A binder for the bacterial large ribosomal subunit protein bL9 has to solve a mixed chemical problem: the site combines aliphatic side chains from strands, loops and a helix with charged groups, most of them basic. The binding effects I describe, like the structures behind them, were inferred by computation and were not measured.

Target sequence: MKVILLEPLENLGDVGQVVDVKPGYARNYLLPRGLAVLATESNLKALEARIRAQAKRLAERKAEAERLKEILENLTLTIPVRAGETKIYGSVTAKDIAEALSRQHGVTIDPKRLALEKPIKELGEYVLTYKPHPEVPIQLKVSVVAQE

Starting minibinder, 65 residues: SSELYEDQVAETREVIKDDPELQRILERIVRKMRGKLNPEQEVKFGLFLFIIFQIMAEQRAAAAQ

The predicted pose of the binder on its target:
Amino acid sequence: MKVILLEPLENLGDVGQVVDVKPGYARNYLLPRGLAVLATESNLKALEARIRAQAKRLAERKAEAERLKEILENLTLTIPVRAGETKIYGSVTAKDIAEALSRQHGVTIDPKRLALEKPIKELGEYVLTYKPHPEVPIQLKVSVVAQE
Amino acid sequence: SSELYEDQVAETREVIKDDPELQRILERIVRKMRGKLNPEQEVKFGLFLFIIFQIMAEQRAAAAQ
């Protein structure tokens, strides 16, 4: 009986390796404990095809993030707010920044991936890190200015 | 460990959130493999875990119907 190992097992093999074992060992020990899964031709083909598809999706996510980096690092987002001398009435949140990007530049970002520990409460220039992908950090320039 | 691996494990947890047995198996495997893989190996391992648990969850859901 052939099985795919889910973890390294001494004298049997390493994780992801297909090994041939006695049927009783697979049925009574490896499979019930989740130490392996059946290595049927169907499972191996499904596994290989899905791994290839997922790797392609991850590469596409990275490529999309690289394209977004080109767009965002070549703009400065200006957010006009009501303010006193230096402090604003209210605050500018990651959600407000995402909405401004969408409205002004037609660019969609996920505000949960924007590094903003506290809402912005003062006028000024800000450089915020946006990470649409772990390997693709983007420096987003935000200019918070007083409304006329 | 790589951020891609951590993301893959988190997605795997979401896929199996309604299956306590698969959750137990996943957490055992993740714990046993901690510190045993370099960053490149971790990325491949995370991808493998995600797909295998997706398949197991689908098979268990189909059997429950």
């Amino acid at each position: 009986m052939k099985v795919i190992l889910l973890e390294p097992l001494e004298n049997l093999g390493d994780v992801g390796q297909v090994v041939d074992v006695k049927p009783g060992y697979a049925r009574n020990y490896l499979l019930p404990r989740g130490l392996a899964v059946l290595a049927t031709e169907s499972n191996l083909k499904a596994l290989e095809a899905r791994i290839r598809a997922q790797a392609k999706r991850l590469a596409e996510r990275k490529a999309e993030a690289e394209r977004l980096k080109e767009i965002l690092e070549n703009l400065t987002l200006t957010i006009p707010v009501r303010a006193g001398e230096t402090k604003i009435y209210g605050s500018v949140t990651a959600k407000d920044i995402a909405e401004a990007l969408s409205r002004q530049h037609g660019v969609t970002i996920d505000p949960k991936r924007l590094a903003l520990e506290k809402p912005i409460k003062e006028l000024g220039e800000y450089v915020l890190t946006y990470k649409p992908h772990p390997e693709v950090p983007i420096q987003l320039k935000v200019s918070v200015v007083a409304q006329e | 460990s790589s951020e891609l691996y951590e993301d893959q494990v988190a997605e795997t947890r979401e896929v199996i959130k309604d299956d306590p047995e698969l959750q137990r198996i996943l957490e055992r495997i993740v714990r046993k493999m901690r510190g045993k893989l370099n960053p490149e190996q971790e990325v491949k391992f995370g991808l493998f875990l995600f797909i295998i648990f997706q398949i197991m969850a689908e098979q268990r859901a189909a059997a429950a119907q």

In the starting model, binder helix 3 lay against the target's helix and the patch around L6, V15 and V37. Helix 2 met the target loops around E7 and G34, while helix 1 reached toward target K131 and P134. Each variant was built on the running best and compared with it.

The first variant was L47M, and the predicted call was no real change in binding. Methionine touched the same target residues as leucine, Q54, A55 and L58, so its flexibility apparently bought nothing. The starting design remained the running best.

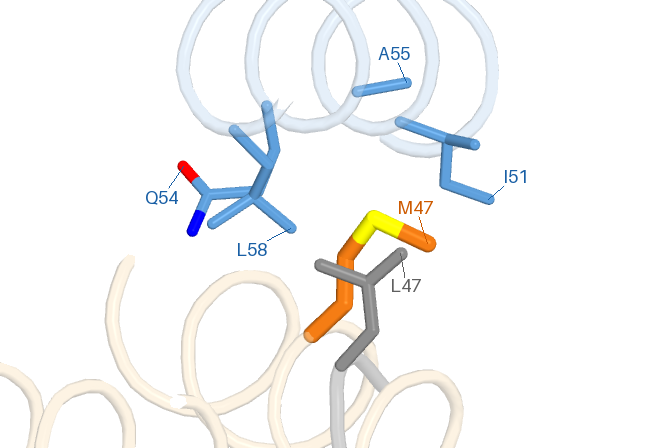
Binder mutation L47M, with the old side chain in gray, the new one in orange, and target I51, Q54, A55 and L58 in blue. Throughout, dashed lines are the polar contacts of just the one model drawn; the text goes by what most predictions agree on, which may be fewer bonds.

With D7E, the target was predicted to be held more tightly. The aspartate on helix 1 had only grazed target P134, whereas glutamate rested against it and formed salt bridges with target R61 and R113. Since the charge was unchanged, the extra methylene probably supplied the necessary reach. D7E was carried forward.

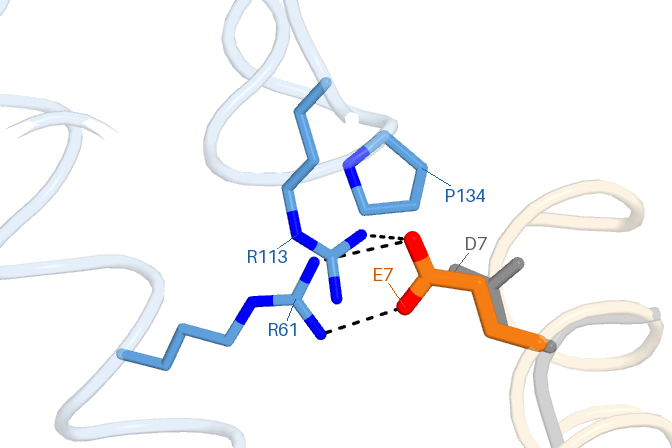
D7E beside target R61, R113 and P134.

L47I came out as probably a better binder. Isoleucine kept the contacts with target Q54, A55 and L58 and added target I51. Branching nearer the backbone seems to have put bulk where neither leucine or methionine had placed it. This mutation was kept too.

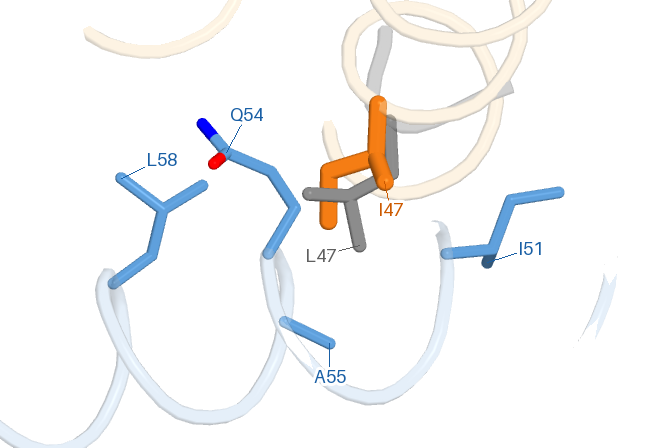
L47I with target I51, Q54, A55 and L58.

For M33E, binding was expected to decrease relative to the running best. Methionine on helix 2 had leaned on target P8, but glutamate made only glancing contact with P8 and V15. A carboxylate is presumably a poor partner for those nonpolar side chains, and methionine stayed.

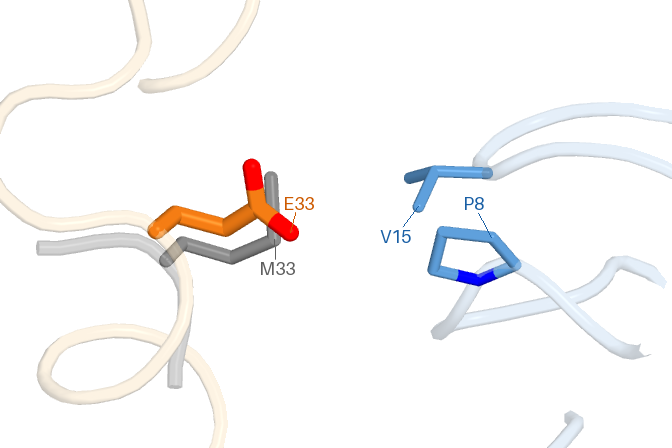
M33E near target P8 and V15.

Next came I51A, predicted to enhance binding greatly. Isoleucine had contacted target L47, R50, I51 and Q54, while alanine touched just R50 and I51. Elsewhere, binder E11 gained a hydrogen bond to target Q54 and a salt bridge with R57, and binder K32 gained a hydrogen bond to the target P8 backbone. My reading is that removing bulk let the binder settle better against the target helix. I51A joined the running best.

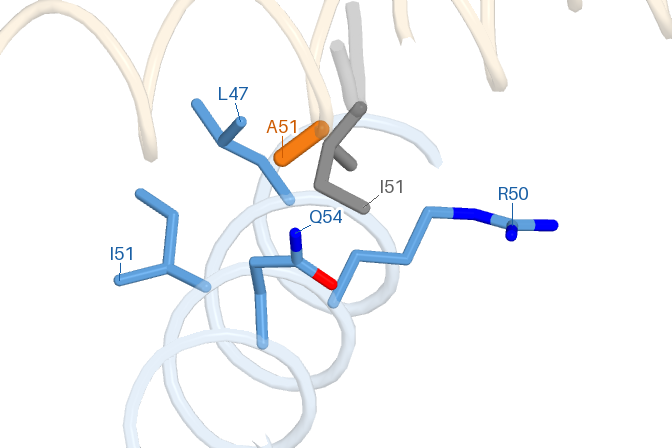
I51A facing target L47, R50, I51 and Q54.

Q59N was modelled to hold the target about equally tightly. Both amides hydrogen-bonded to target N43, suggesting that this contact could accommodate a shorter side chain. Glutamine was retained.

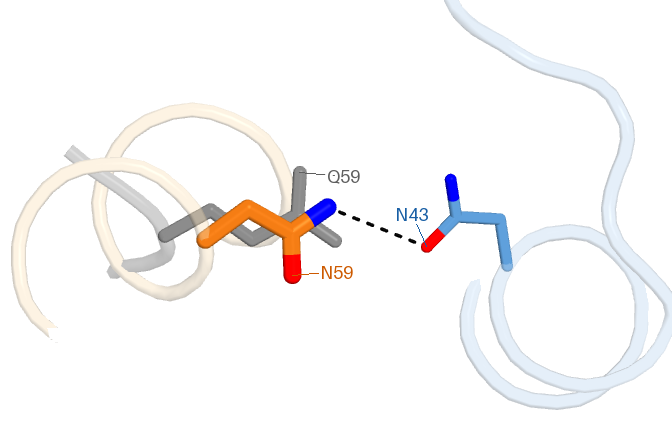
Q59N next to target N43.

K32R was probably a neutral change by the prediction, and was not adopted. Arginine preserved the salt bridge with target E7, but gave up lysine's packing against that residue and its hydrogen bond to the target P8 backbone.

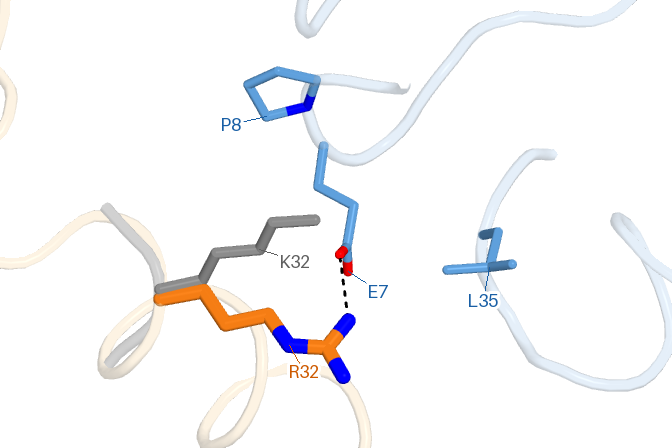
K32R with target E7, P8 and L35.

With Q8L, binding was expected to stay level with the running best. Leucine traded a hydrogen bond to target Q54 for packing and still touched target L58. Binder L4 picked up target L58 while binder A51 lost target I51, so the changes may have cancelled. Glutamine stayed.

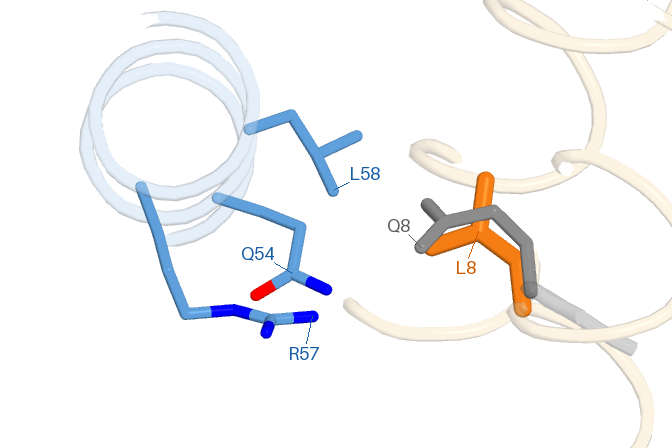
Q8L alongside target Q54, R57 and L58.

For F48E, the predicted call was sharply reduced binding. The phenylalanine ring had spanned target I4, L6, V15, G16 and L47. Glutamate hardly reached target V15 and I51, and binder I52 also came away from target L6 and V37. The rejected mutation likely paid both for lost packing and for putting a charge in a greasy patch.

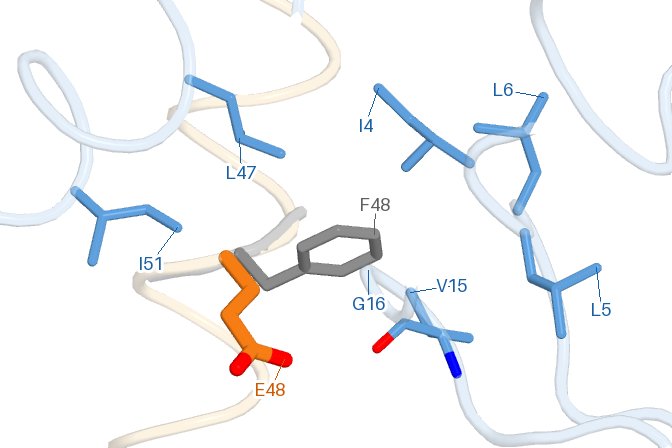
F48E among target I4, L6, V15, G16, L47 and I51.

Swapping in M56V left the predicted grip about as tight as before. Methionine had covered target L6 and V37, whereas valine only brushed V37, and binder K32 lost its backbone hydrogen bond to target P8. The contacts don't explain why this cost so little. The running best was unchanged.

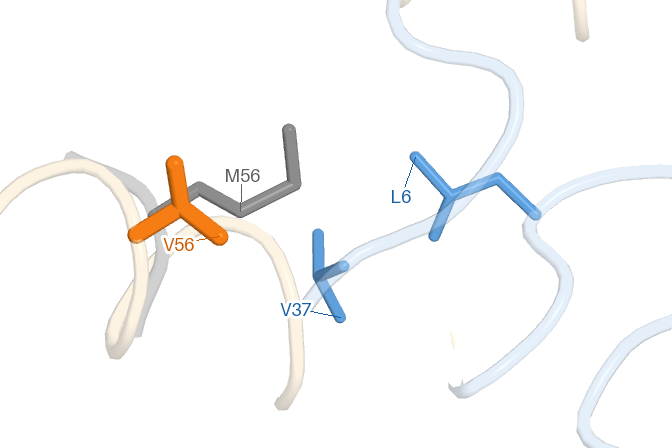
M56V beside target L6 and V37.

Q8I was computed to be roughly neutral and was left out. Isoleucine maintained contact with target L58 without the hydrogen bond to Q54. Together with Q8L, this suggested that the bond contributed little overall.

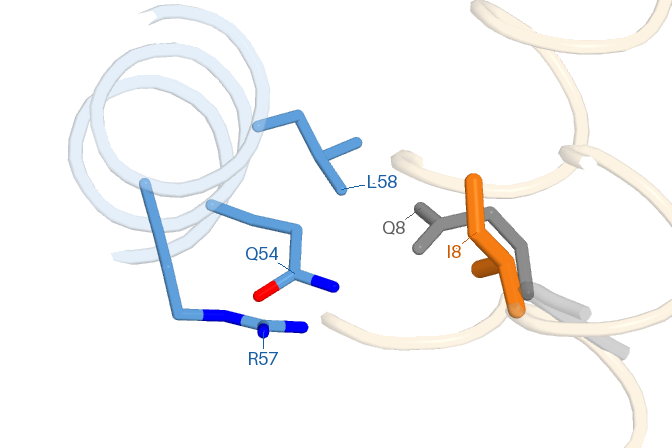
Q8I near target Q54, R57 and L58.

Once F48V was introduced, expected binding fell below that of the running best. Valine retained only target V15 from the ring's contacts, while binder I52 lost target V37 and binder K32 lost its bond to target P8. The penalty was milder than with glutamate, but hydrophobicity without size was apparently insufficient. Phenylalanine stayed.

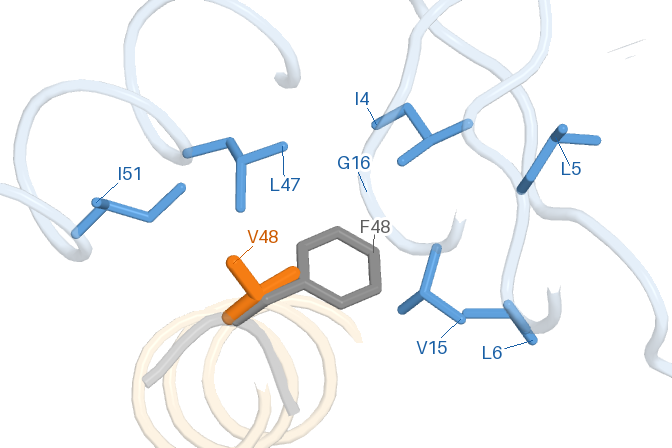
F48V among target I4, L6, V15, G16, L47 and I51.

F50L was predicted to do essentially nothing to binding and was not kept. Leucine lay against target Q54 as the ring had, although binder E11 lost its hydrogen bond there and binder A51 lost target I51. Aromaticity seemed optional at this position.

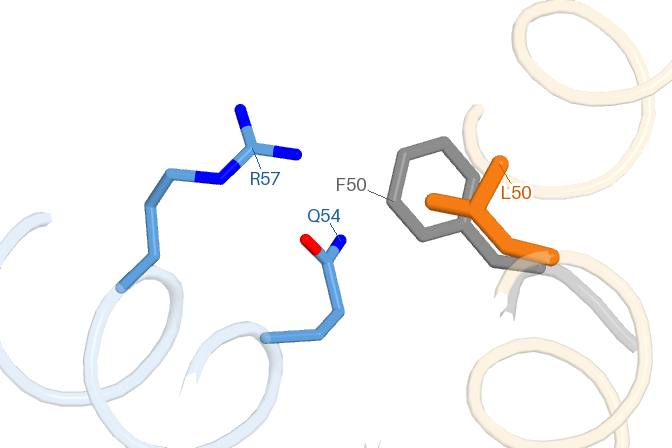
F50L with target Q54 and R57.

With I55L in place, the target was expected to be held about as firmly. Packing shifted from target A46, L47 and R50 to N43 and A46. Binder F48 lost target L6 and L47, and binder E11 lost its salt bridge with target R57, so the contacts alone would have suggested a penalty. Isoleucine remained.

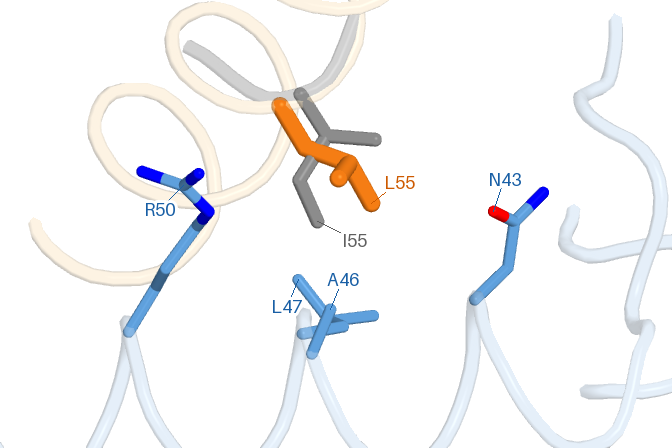
I55L facing target N43, A46, L47 and R50.

K32I registered as probably neutral for predicted binding. Isoleucine scarcely met target E7, forfeiting both the salt bridge and the hydrogen bond to target P8. Such polar contacts can be worth little where water competes for them, which may have applied here. Lysine was kept.

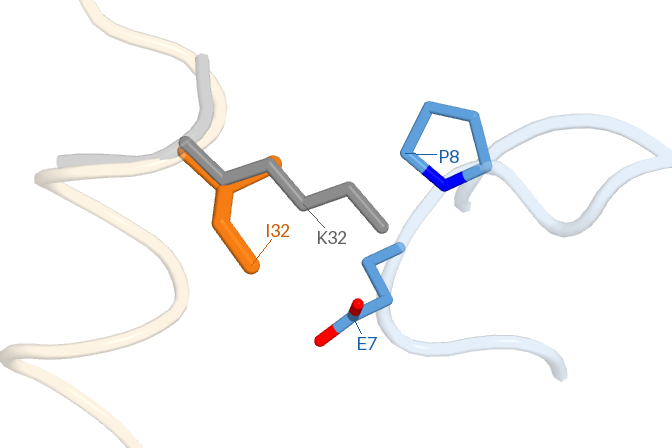
K32I beside target E7 and P8.

For E11R, computed binding stayed level with the running best. Arginine still hydrogen-bonded to target Q54, but replaced the salt bridge to target R57 with a close approach of like charges. Binder E3 switched from target K131 to R113, binder E7 lost R113, and binder A51 lost target I51. The contacts don't account for this tolerance, and the mutation was not carried forward.

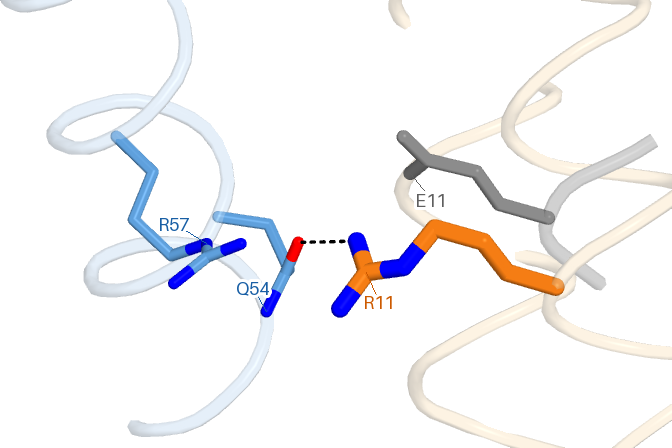
E11R near target Q54 and R57.

The predicted call on K32M was no appreciable effect. Methionine lay along target E7 without lysine's polar bonds. As with isoleucine, the positive charge looked dispensable, though lysine stayed in the running best.

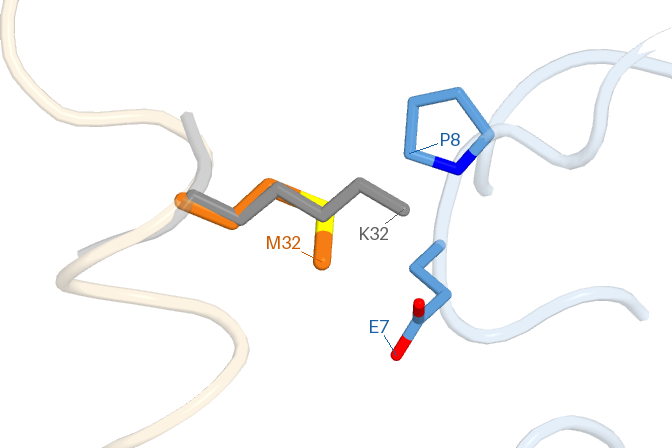
K32M with target E7 and P8.

With I55K, the target was predicted to be held far more weakly. Lysine touched target N43 and R50 but left A46 and L47. Binder F48 also lost target L47, and the hydrogen bonds from binder E11 and K32 disappeared. Leucine had shed contacts here without a penalty, so the likelier problem was a partly buried positive charge beside target R50. The mutation was dropped.

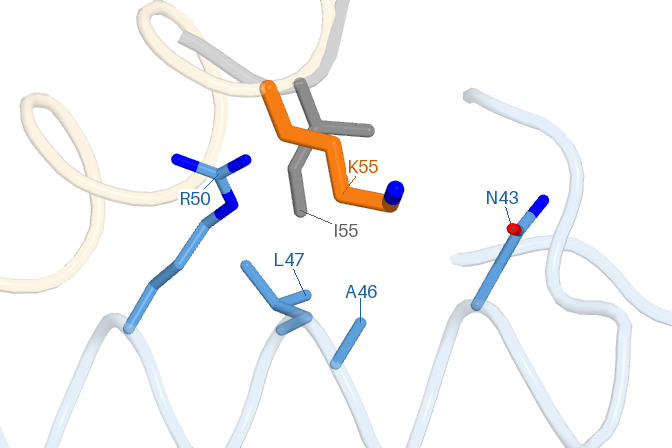
I55K facing target N43, A46, L47 and R50.

A51L was modelled as probably a much worse binder. Leucine added target L47 to alanine's contacts, and binder I52 gained target I4. However, binder E3 lost target K131 and P134, and binder E11 lost its hydrogen bond to target Q54. Like isoleucine before it, leucine seemed to gain local contact at the expense of the overall fit, so alanine stayed.

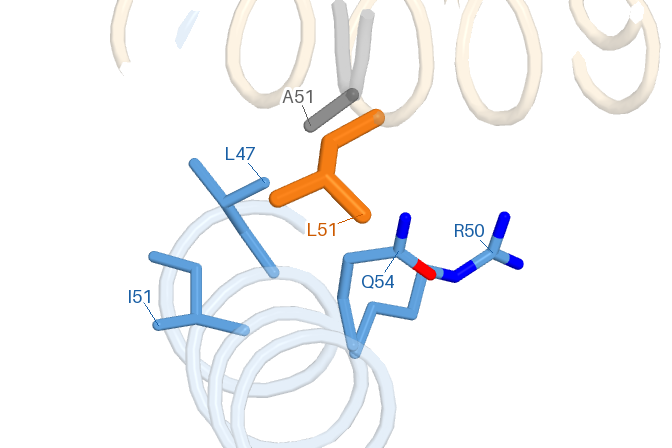
A51L facing target L47, R50, I51 and Q54.

The best design of the series was D7E/L47I/I51A, which ranked far above the start in predicted binding and had a confidently modelled interface.

Its sequence: SSELYEEQVAETREVIKDDPELQRILERIVRKMRGKLNPEQEVKFGIFLFAIFQIMAEQRAAAAQ

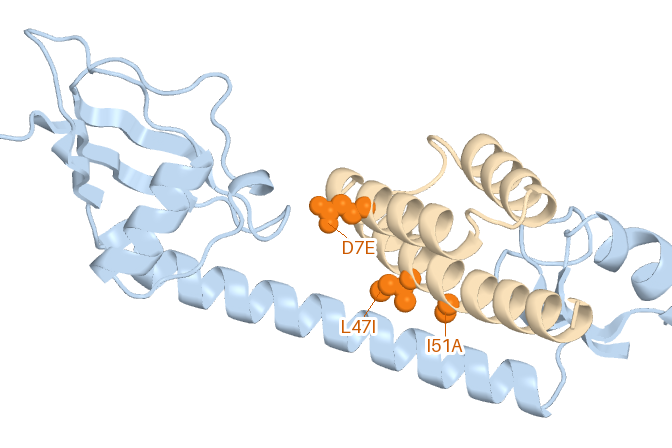
The whole final complex, with the target in pale blue, the binder in pale orange and the D7E/L47I/I51A side chains as orange spheres.

For this target, the predictions favored an interface carried by a carefully sized hydrophobic face on binder helix 3. That meant a large ring at 48 for the patch around target L6 and V15, isoleucine at 47, a small residue at 51, and an aliphatic one at 55. Support came from binder M33 against target P8, and from glutamate at binder position 7, long enough to reach target R61 and R113.

Binder positions 8, 11, 32, 50, 56 and 59 tolerated the substitutions tried, each taken alone. What the predictions argued against was glutamate at 33 or 48, a smaller side chain at 48, lysine at 55, and bulk at 51, even when that bulk touched more of the target.